A tyrosine on a helix of the target, an endonuclease from Ignisphaera aggregans, offered a binder both an aromatic ring to lean on and a hydroxyl for hydrogen bonding. The rest of the site ran along that helix and across neighbouring strands.

The target sequence was: MLKTLSEASIVESLYKKLASVGFTVYKNYRVLEYEIDVLALENGGSRPIIHVFEVKTRVKPRLIKQLYRRIPFSDYIYVVIPYTLLAHVYRKIERMFGIVIYYNDDFYIVKQPEFLNNGKNVCKIAIKFSEPSSCSFM

The starting minibinder, 64 residues long, was: MTKEQAKEKFKEVNGDGVEYDVESYIEDGSKIIEWKAKDSNKVVLYVDPVSESDEDAIIVVIEK

All structures and outcomes here were computed rather than measured, with each effect obtained by comparing how a model rated the predicted interfaces.

That tyrosine was Tyr83, and at the start it accepted or donated a hydrogen bond with binder Tyr25. Binder Asp28 and Ser30 bonded to target Thr84 and His88, and binder Glu34 to target Tyr103. The binder's Ile32, Leu45, Ile58, Val60 and Ile62 supplied nonpolar packing. Each candidate was built on, and compared with, the best design so far, called the working design. Replacements always refer to the binder.

The first candidate, E23Y, left predicted affinity about the same. Neither glutamate nor tyrosine at this first-strand position kept steady contact with the target. Elsewhere, binder Val43 gained packing against target Tyr103, while binder Glu55 lost its backbone hydrogen bond to target Arg91. The starting design was kept.

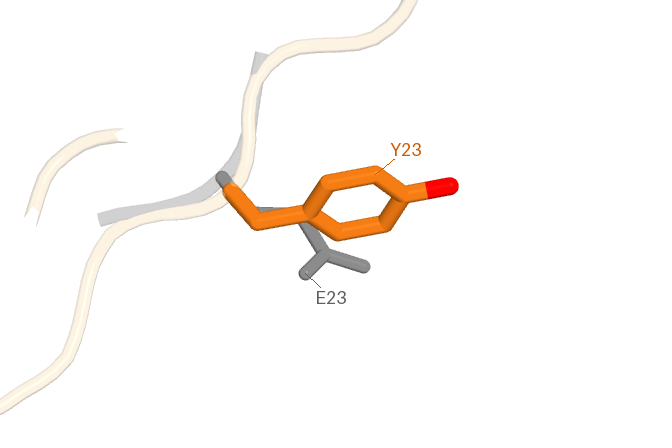
E23Y is shown with the old side chain gray and the new one orange; target residues, blue in these close-ups, are too distant to appear here. Each close-up shows one of several predicted models, with close polar atoms joined by dashes; some don't hold up in repeat predictions, and the text doesn't count them.

Y25Q/I58T was far inferior by the score, and the model could not place the binder reliably. Tyr25 had bonded to target Tyr83, and Ile58, in the fourth strand, had rested on target Leu86, Ala87 and Tyr90. Glutamine lacks the ring, and threonine brings a hydroxyl to a nonpolar patch, so either could have been responsible.

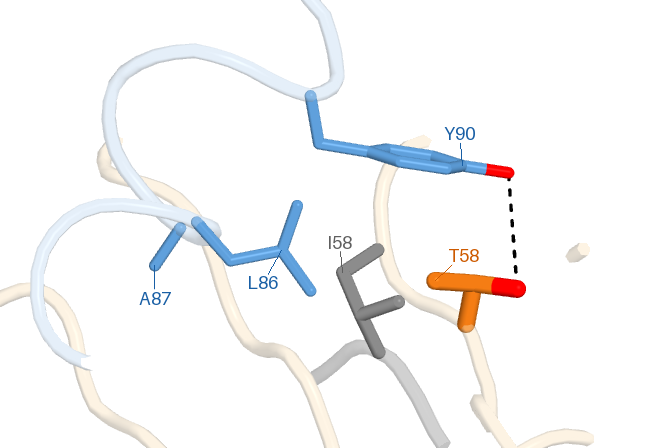
I58T is shown with target Leu86, Ala87 and Tyr90.

For I62Y, the predicted effect was negative. Like the isoleucine, the new fourth-strand tyrosine lay against target Tyr103 and Tyr108, and binder Asp56 even gained a salt bridge to target Arg91. The contacts did not explain the decline, though a large ring may have fitted less comfortably than a compact side chain.

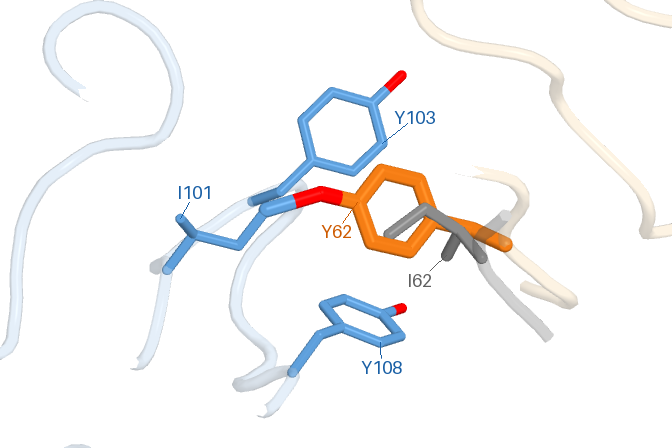
I62Y is shown with target Ile101, Tyr103 and Tyr108.

With L45Y/E55T, predicted affinity was much lower, and no dependable binding mode emerged. Leu45, in the third strand, had packed against target Tyr83 and Tyr103, where a tyrosine might have been crowded. Loop residue Glu55 had bonded to target Arg91 through the backbone. The two effects could not be separated.

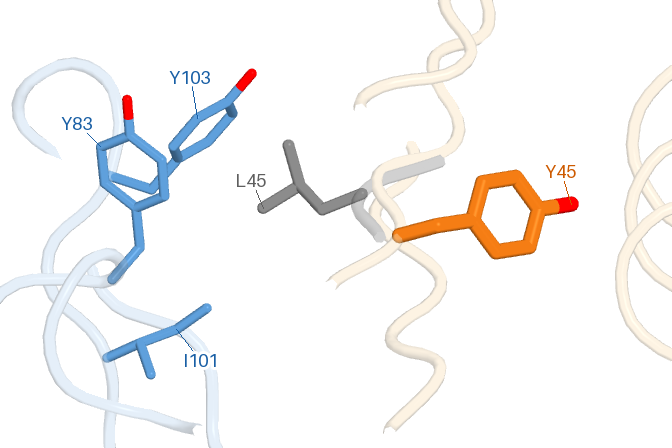
L45Y is shown with target Tyr83, Ile101 and Tyr103.

K36P/L45R was predicted to be very harmful, again leaving the binder's position uncertain. Lys36 had only grazed target Tyr103, but proline lacks the amide hydrogen used in strand pairing and could have disturbed the second strand. Arginine at 45 put a charge where leucine had met the target's rings. Both substitutes tried there were larger and more polar than leucine, although neither was tested alone.

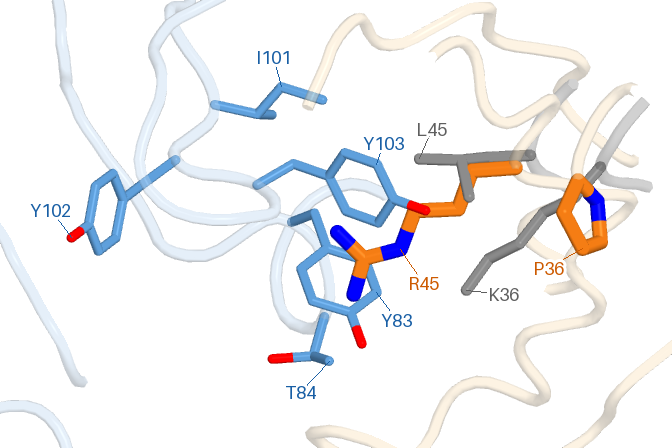
K36P/L45R is laid onto the earlier design's pose, near target Tyr83, Thr84, Ile101, Tyr102 and Tyr103.

V18A/P49A was superior by the score and became the working design. Loop position 18 had no lasting target contact before or after. Pro49, in the third strand, had packed against target Ala87, whereas alanine merely brushed Ala87 and His88. Binder Leu45 also lost its packing on target Tyr83, and Glu55 its bond to target Arg91. These losses could not explain a gain; removing proline may have relaxed the strand, but V18A might equally have contributed.

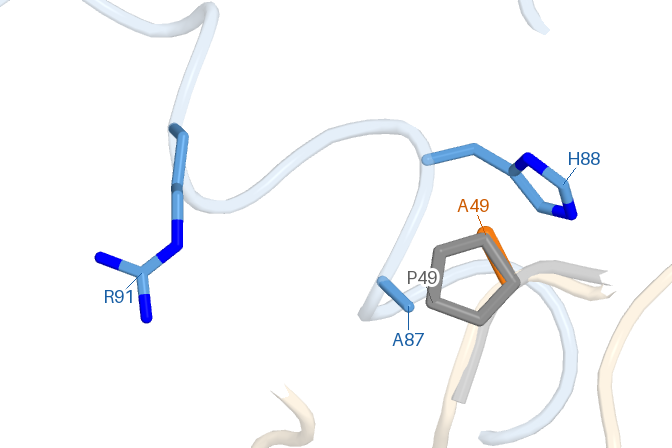
P49A is shown with target Ala87, His88 and Arg91.

The predicted effect of E34H was strongly negative. Glu34, in the second strand, had both hydrogen-bonded to and lain against target Tyr103; with histidine, the model found no convincing arrangement of the complex. A carboxylate on a flexible arm is a good acceptor for a tyrosine hydroxyl, and the stiffer imidazole probably could not reproduce that geometry.

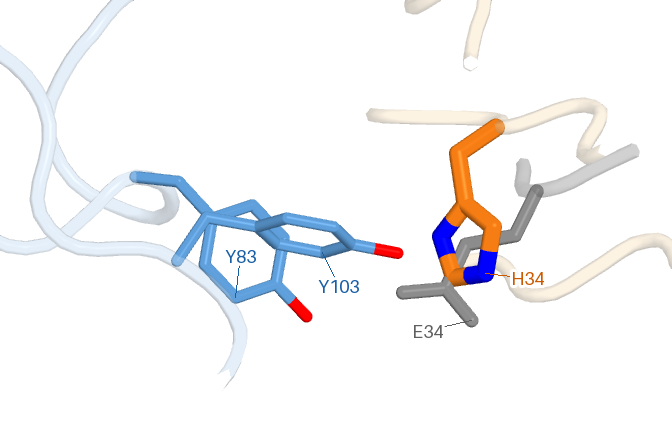
E34H is shown with target Tyr83 and Tyr103.

K36P/E55F gave far lower predicted affinity and no trustworthy pose. In the working design, Lys36 and Glu55 made only glancing contact with target Tyr103 and Arg91, respectively, so little direct contact was at stake. The recurring strand proline was a plausible cause, but phenylalanine in place of a charged loop residue could not be excluded.

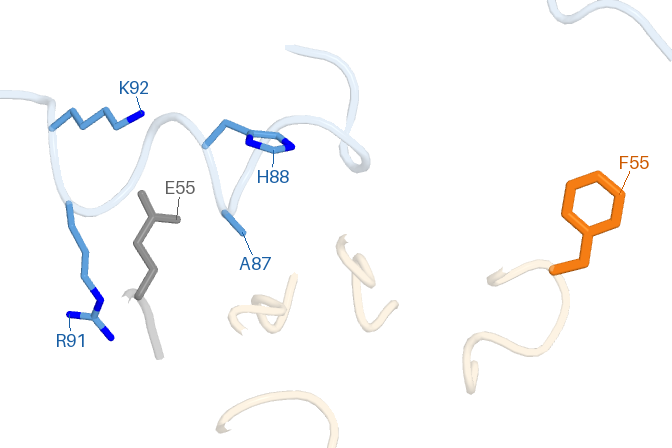
K36P/E55F is laid onto the earlier design's pose, with position 55 near target Ala87, His88, Arg91 and Lys92.

E34I was predicted to be harmful. Isoleucine could not form the glutamate's hydrogen bond and scarcely reached target Tyr103. Together with the histidine result, this suggested that the position needed glutamate's particular combination of reach and acceptor chemistry.

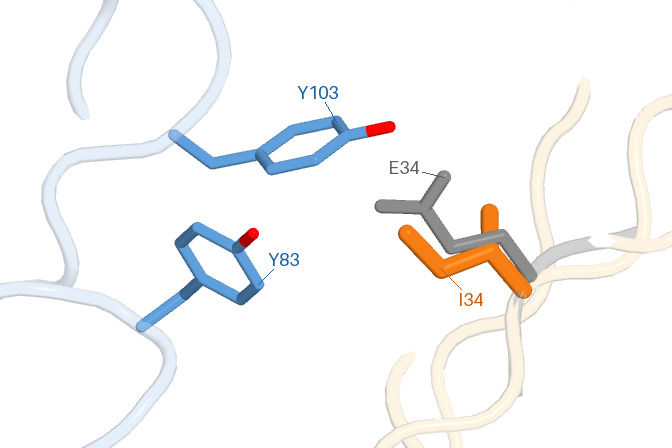
E34I is shown with target Tyr83 and Tyr103.

V47T/I58M proved far inferior by the score, with the docking left unresolved. Val47, in the third strand, had sat at the fringe of target Tyr83, Leu86 and Ala87, while Ile58 had packed against target Leu86 and Tyr90. Threonine added polarity beside this patch, and methionine exchanged a branched shape for a flexible chain. Isoleucine's shape may have mattered, but both changes tried at 58 came with a second replacement.

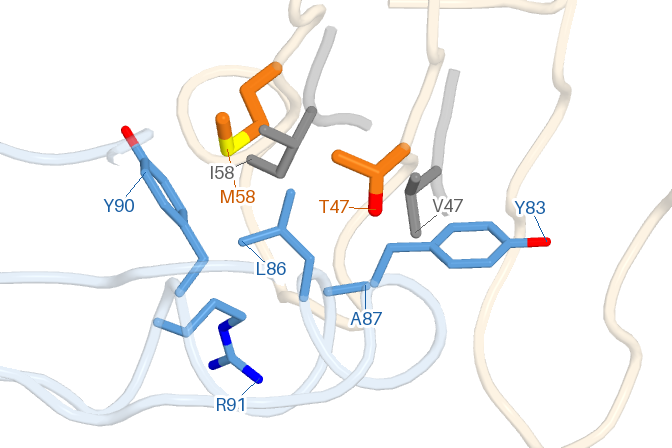
V47T/I58M is shown with target Tyr83, Leu86, Ala87, Tyr90 and Arg91.

Predicted affinity fell steeply with D28Q, and the binder no longer had a well-defined placement. From the loop between the first two strands, Asp28 had hydrogen-bonded to target Thr84, packed against Thr84 and Leu85, and made a backbone bond to His88. Glutamine is longer and uncharged, which suggested that this close fit depended on a short carboxylate.

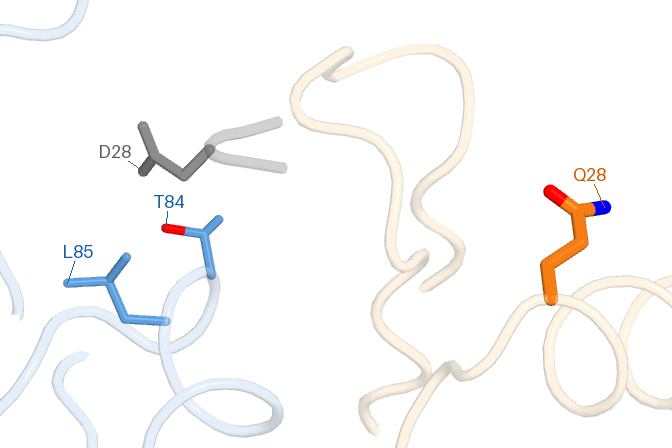
D28Q is laid onto the earlier design's pose, beside target Thr84 and Leu85.

G29N/I62V had a large negative predicted effect and yielded no credible complex. Gly29, in the same loop, had formed a backbone hydrogen bond to target His88, and Ile62 had packed against target Tyr103 and Tyr108. Asparagine might have strained or crowded the turn, while valine shortened a nonpolar contact; this candidate alone could not distinguish them.

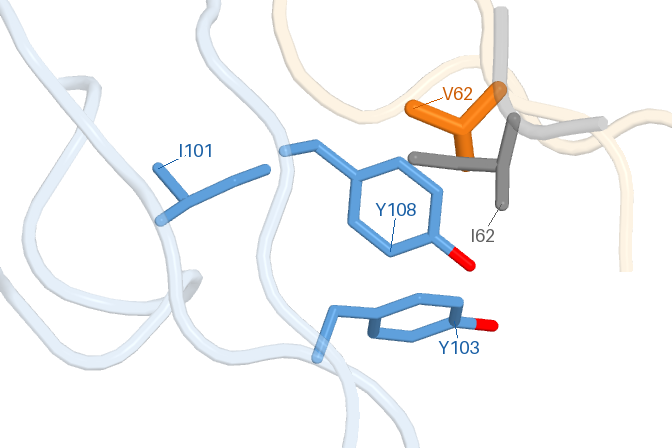
I62V is shown with target Ile101, Tyr103 and Tyr108.

Y25F/E63L was inferior by the score. Without its hydroxyl, residue 25 lost the hydrogen bond to target Tyr83 and packed against target Leu2 instead. Residue 63, in the fourth strand, lost its faint contact with target Tyr108. Binder Glu34 gained a bond to Tyr83, and binder Val43 gained packing on target Tyr103, apparently without compensating. The missing hydroxyl was a likely cause, though it was not isolated.

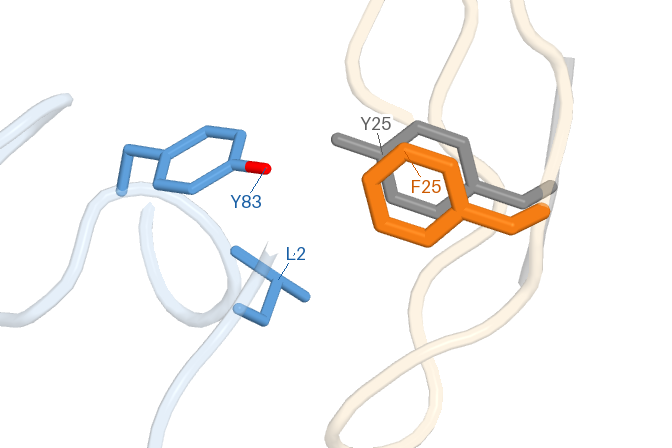
Y25F is shown with target Leu2 and Tyr83.

S30N/K64E was predicted to be severely harmful. Ser30, in the second strand, had bonded to target His88 and to the backbone of target Thr84. Asparagine kept the His88 bond but only pressed against Thr84. At the binder's C-terminus, Lys64 had skimmed target Tyr108, whereas glutamate bonded to target Asn104. The lost backbone bond may have outweighed the new one, although the charge reversal could also have mattered.

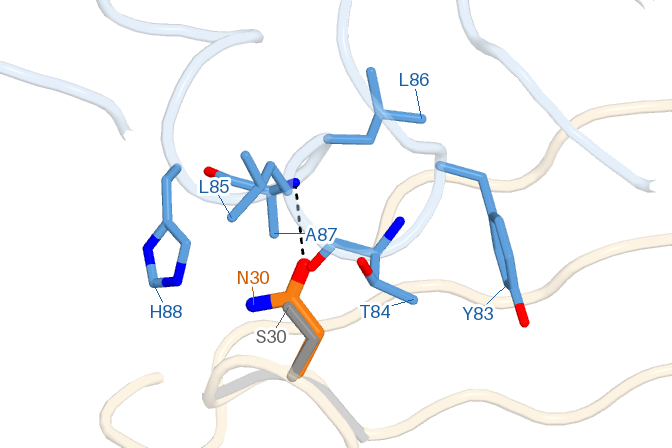
S30N is shown beside the target helix from Tyr83 to His88.

D48G raised predicted affinity and was carried into the working design. Aspartate and glycine at this third-strand position both made only marginal contact with target Ala87, so the contacts offered no explanation. Removing a charge or freeing the backbone might have helped.

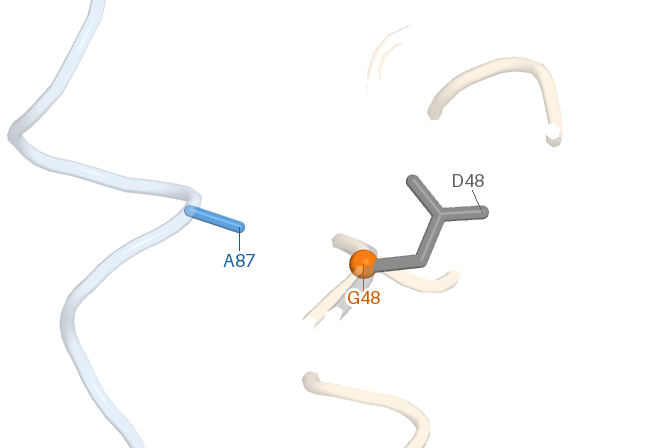
D48G is shown with target Ala87.

For W35Y/I62V, the predicted effect was positive, and both replacements were kept. Position 35, in the second strand, had no persistent target contact with either ring. Val62 preserved the packing against target Tyr103 and Tyr108, while binder Ile58 regained packing on target Ala87 and binder Glu63 gained a backbone hydrogen bond to Tyr108. The smaller valine may have let the fourth strand settle closer, but the credit could not be divided. Its tolerance here pointed to G29N as the likelier problem in the earlier pair.

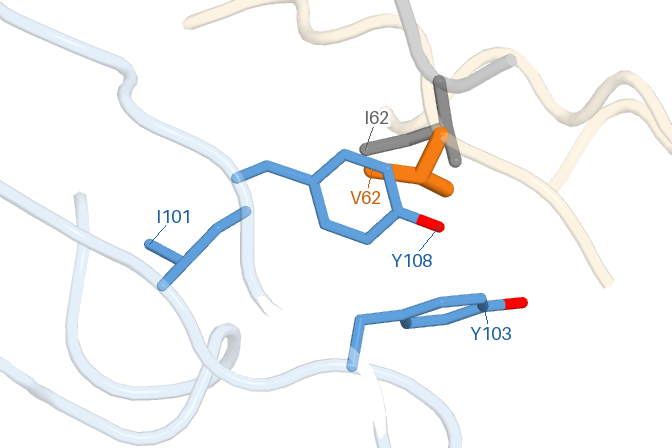
I62V is shown with target Ile101, Tyr103 and Tyr108.

The best design overall thus carried V18A/W35Y/D48G/P49A/I62V. It was far superior to the start by the score, and its interface was predicted with confidence.

Its sequence was: MTKEQAKEKFKEVNGDGAEYDVESYIEDGSKIIEYKAKDSNKVVLYVGAVSESDEDAIIVVVEK

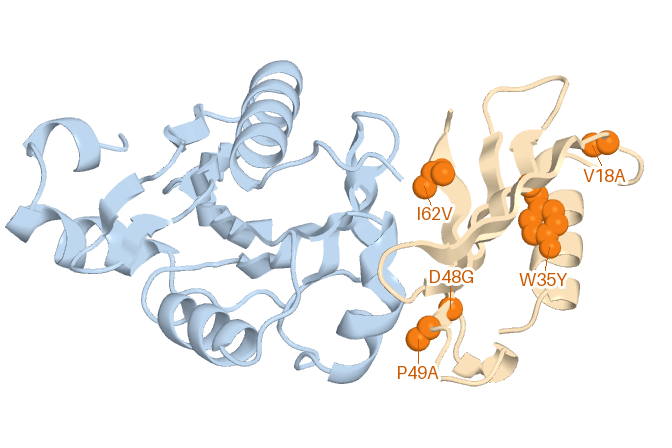
The final complex is shown with the target pale blue, the binder pale orange and the side chains that differ from the start as orange spheres.

The predictions favored a binder that met this target with precisely sized polar groups beside aliphatic packing. Single replacements gave the clearest support to a short aspartate at binder position 28, facing target Thr84, and a glutamate at 34, facing target Tyr103. Paired replacements suggested keeping a tyrosine at 25 for target Tyr83, and a glycine at 29 and a small serine at 30 for target His88 and Thr84.

For packing, the favored design used binder Ile32 against target Tyr83 and Thr84, Leu45 against Tyr83 and Tyr103, Ile58 against Leu86, Ala87 and Tyr90, Val60 against Val110, and a compact Val62 against Tyr103 and Tyr108. Positions 32 and 60 were never varied. Small residues at 48 and 49 suited the edge near target Ala87. The predictions argued against disturbing the bonds at 28 and 34 or placing a bulky ring at 62 and, less certainly, against large polar side chains at 45, added polarity at 47 or 58, and proline at 36.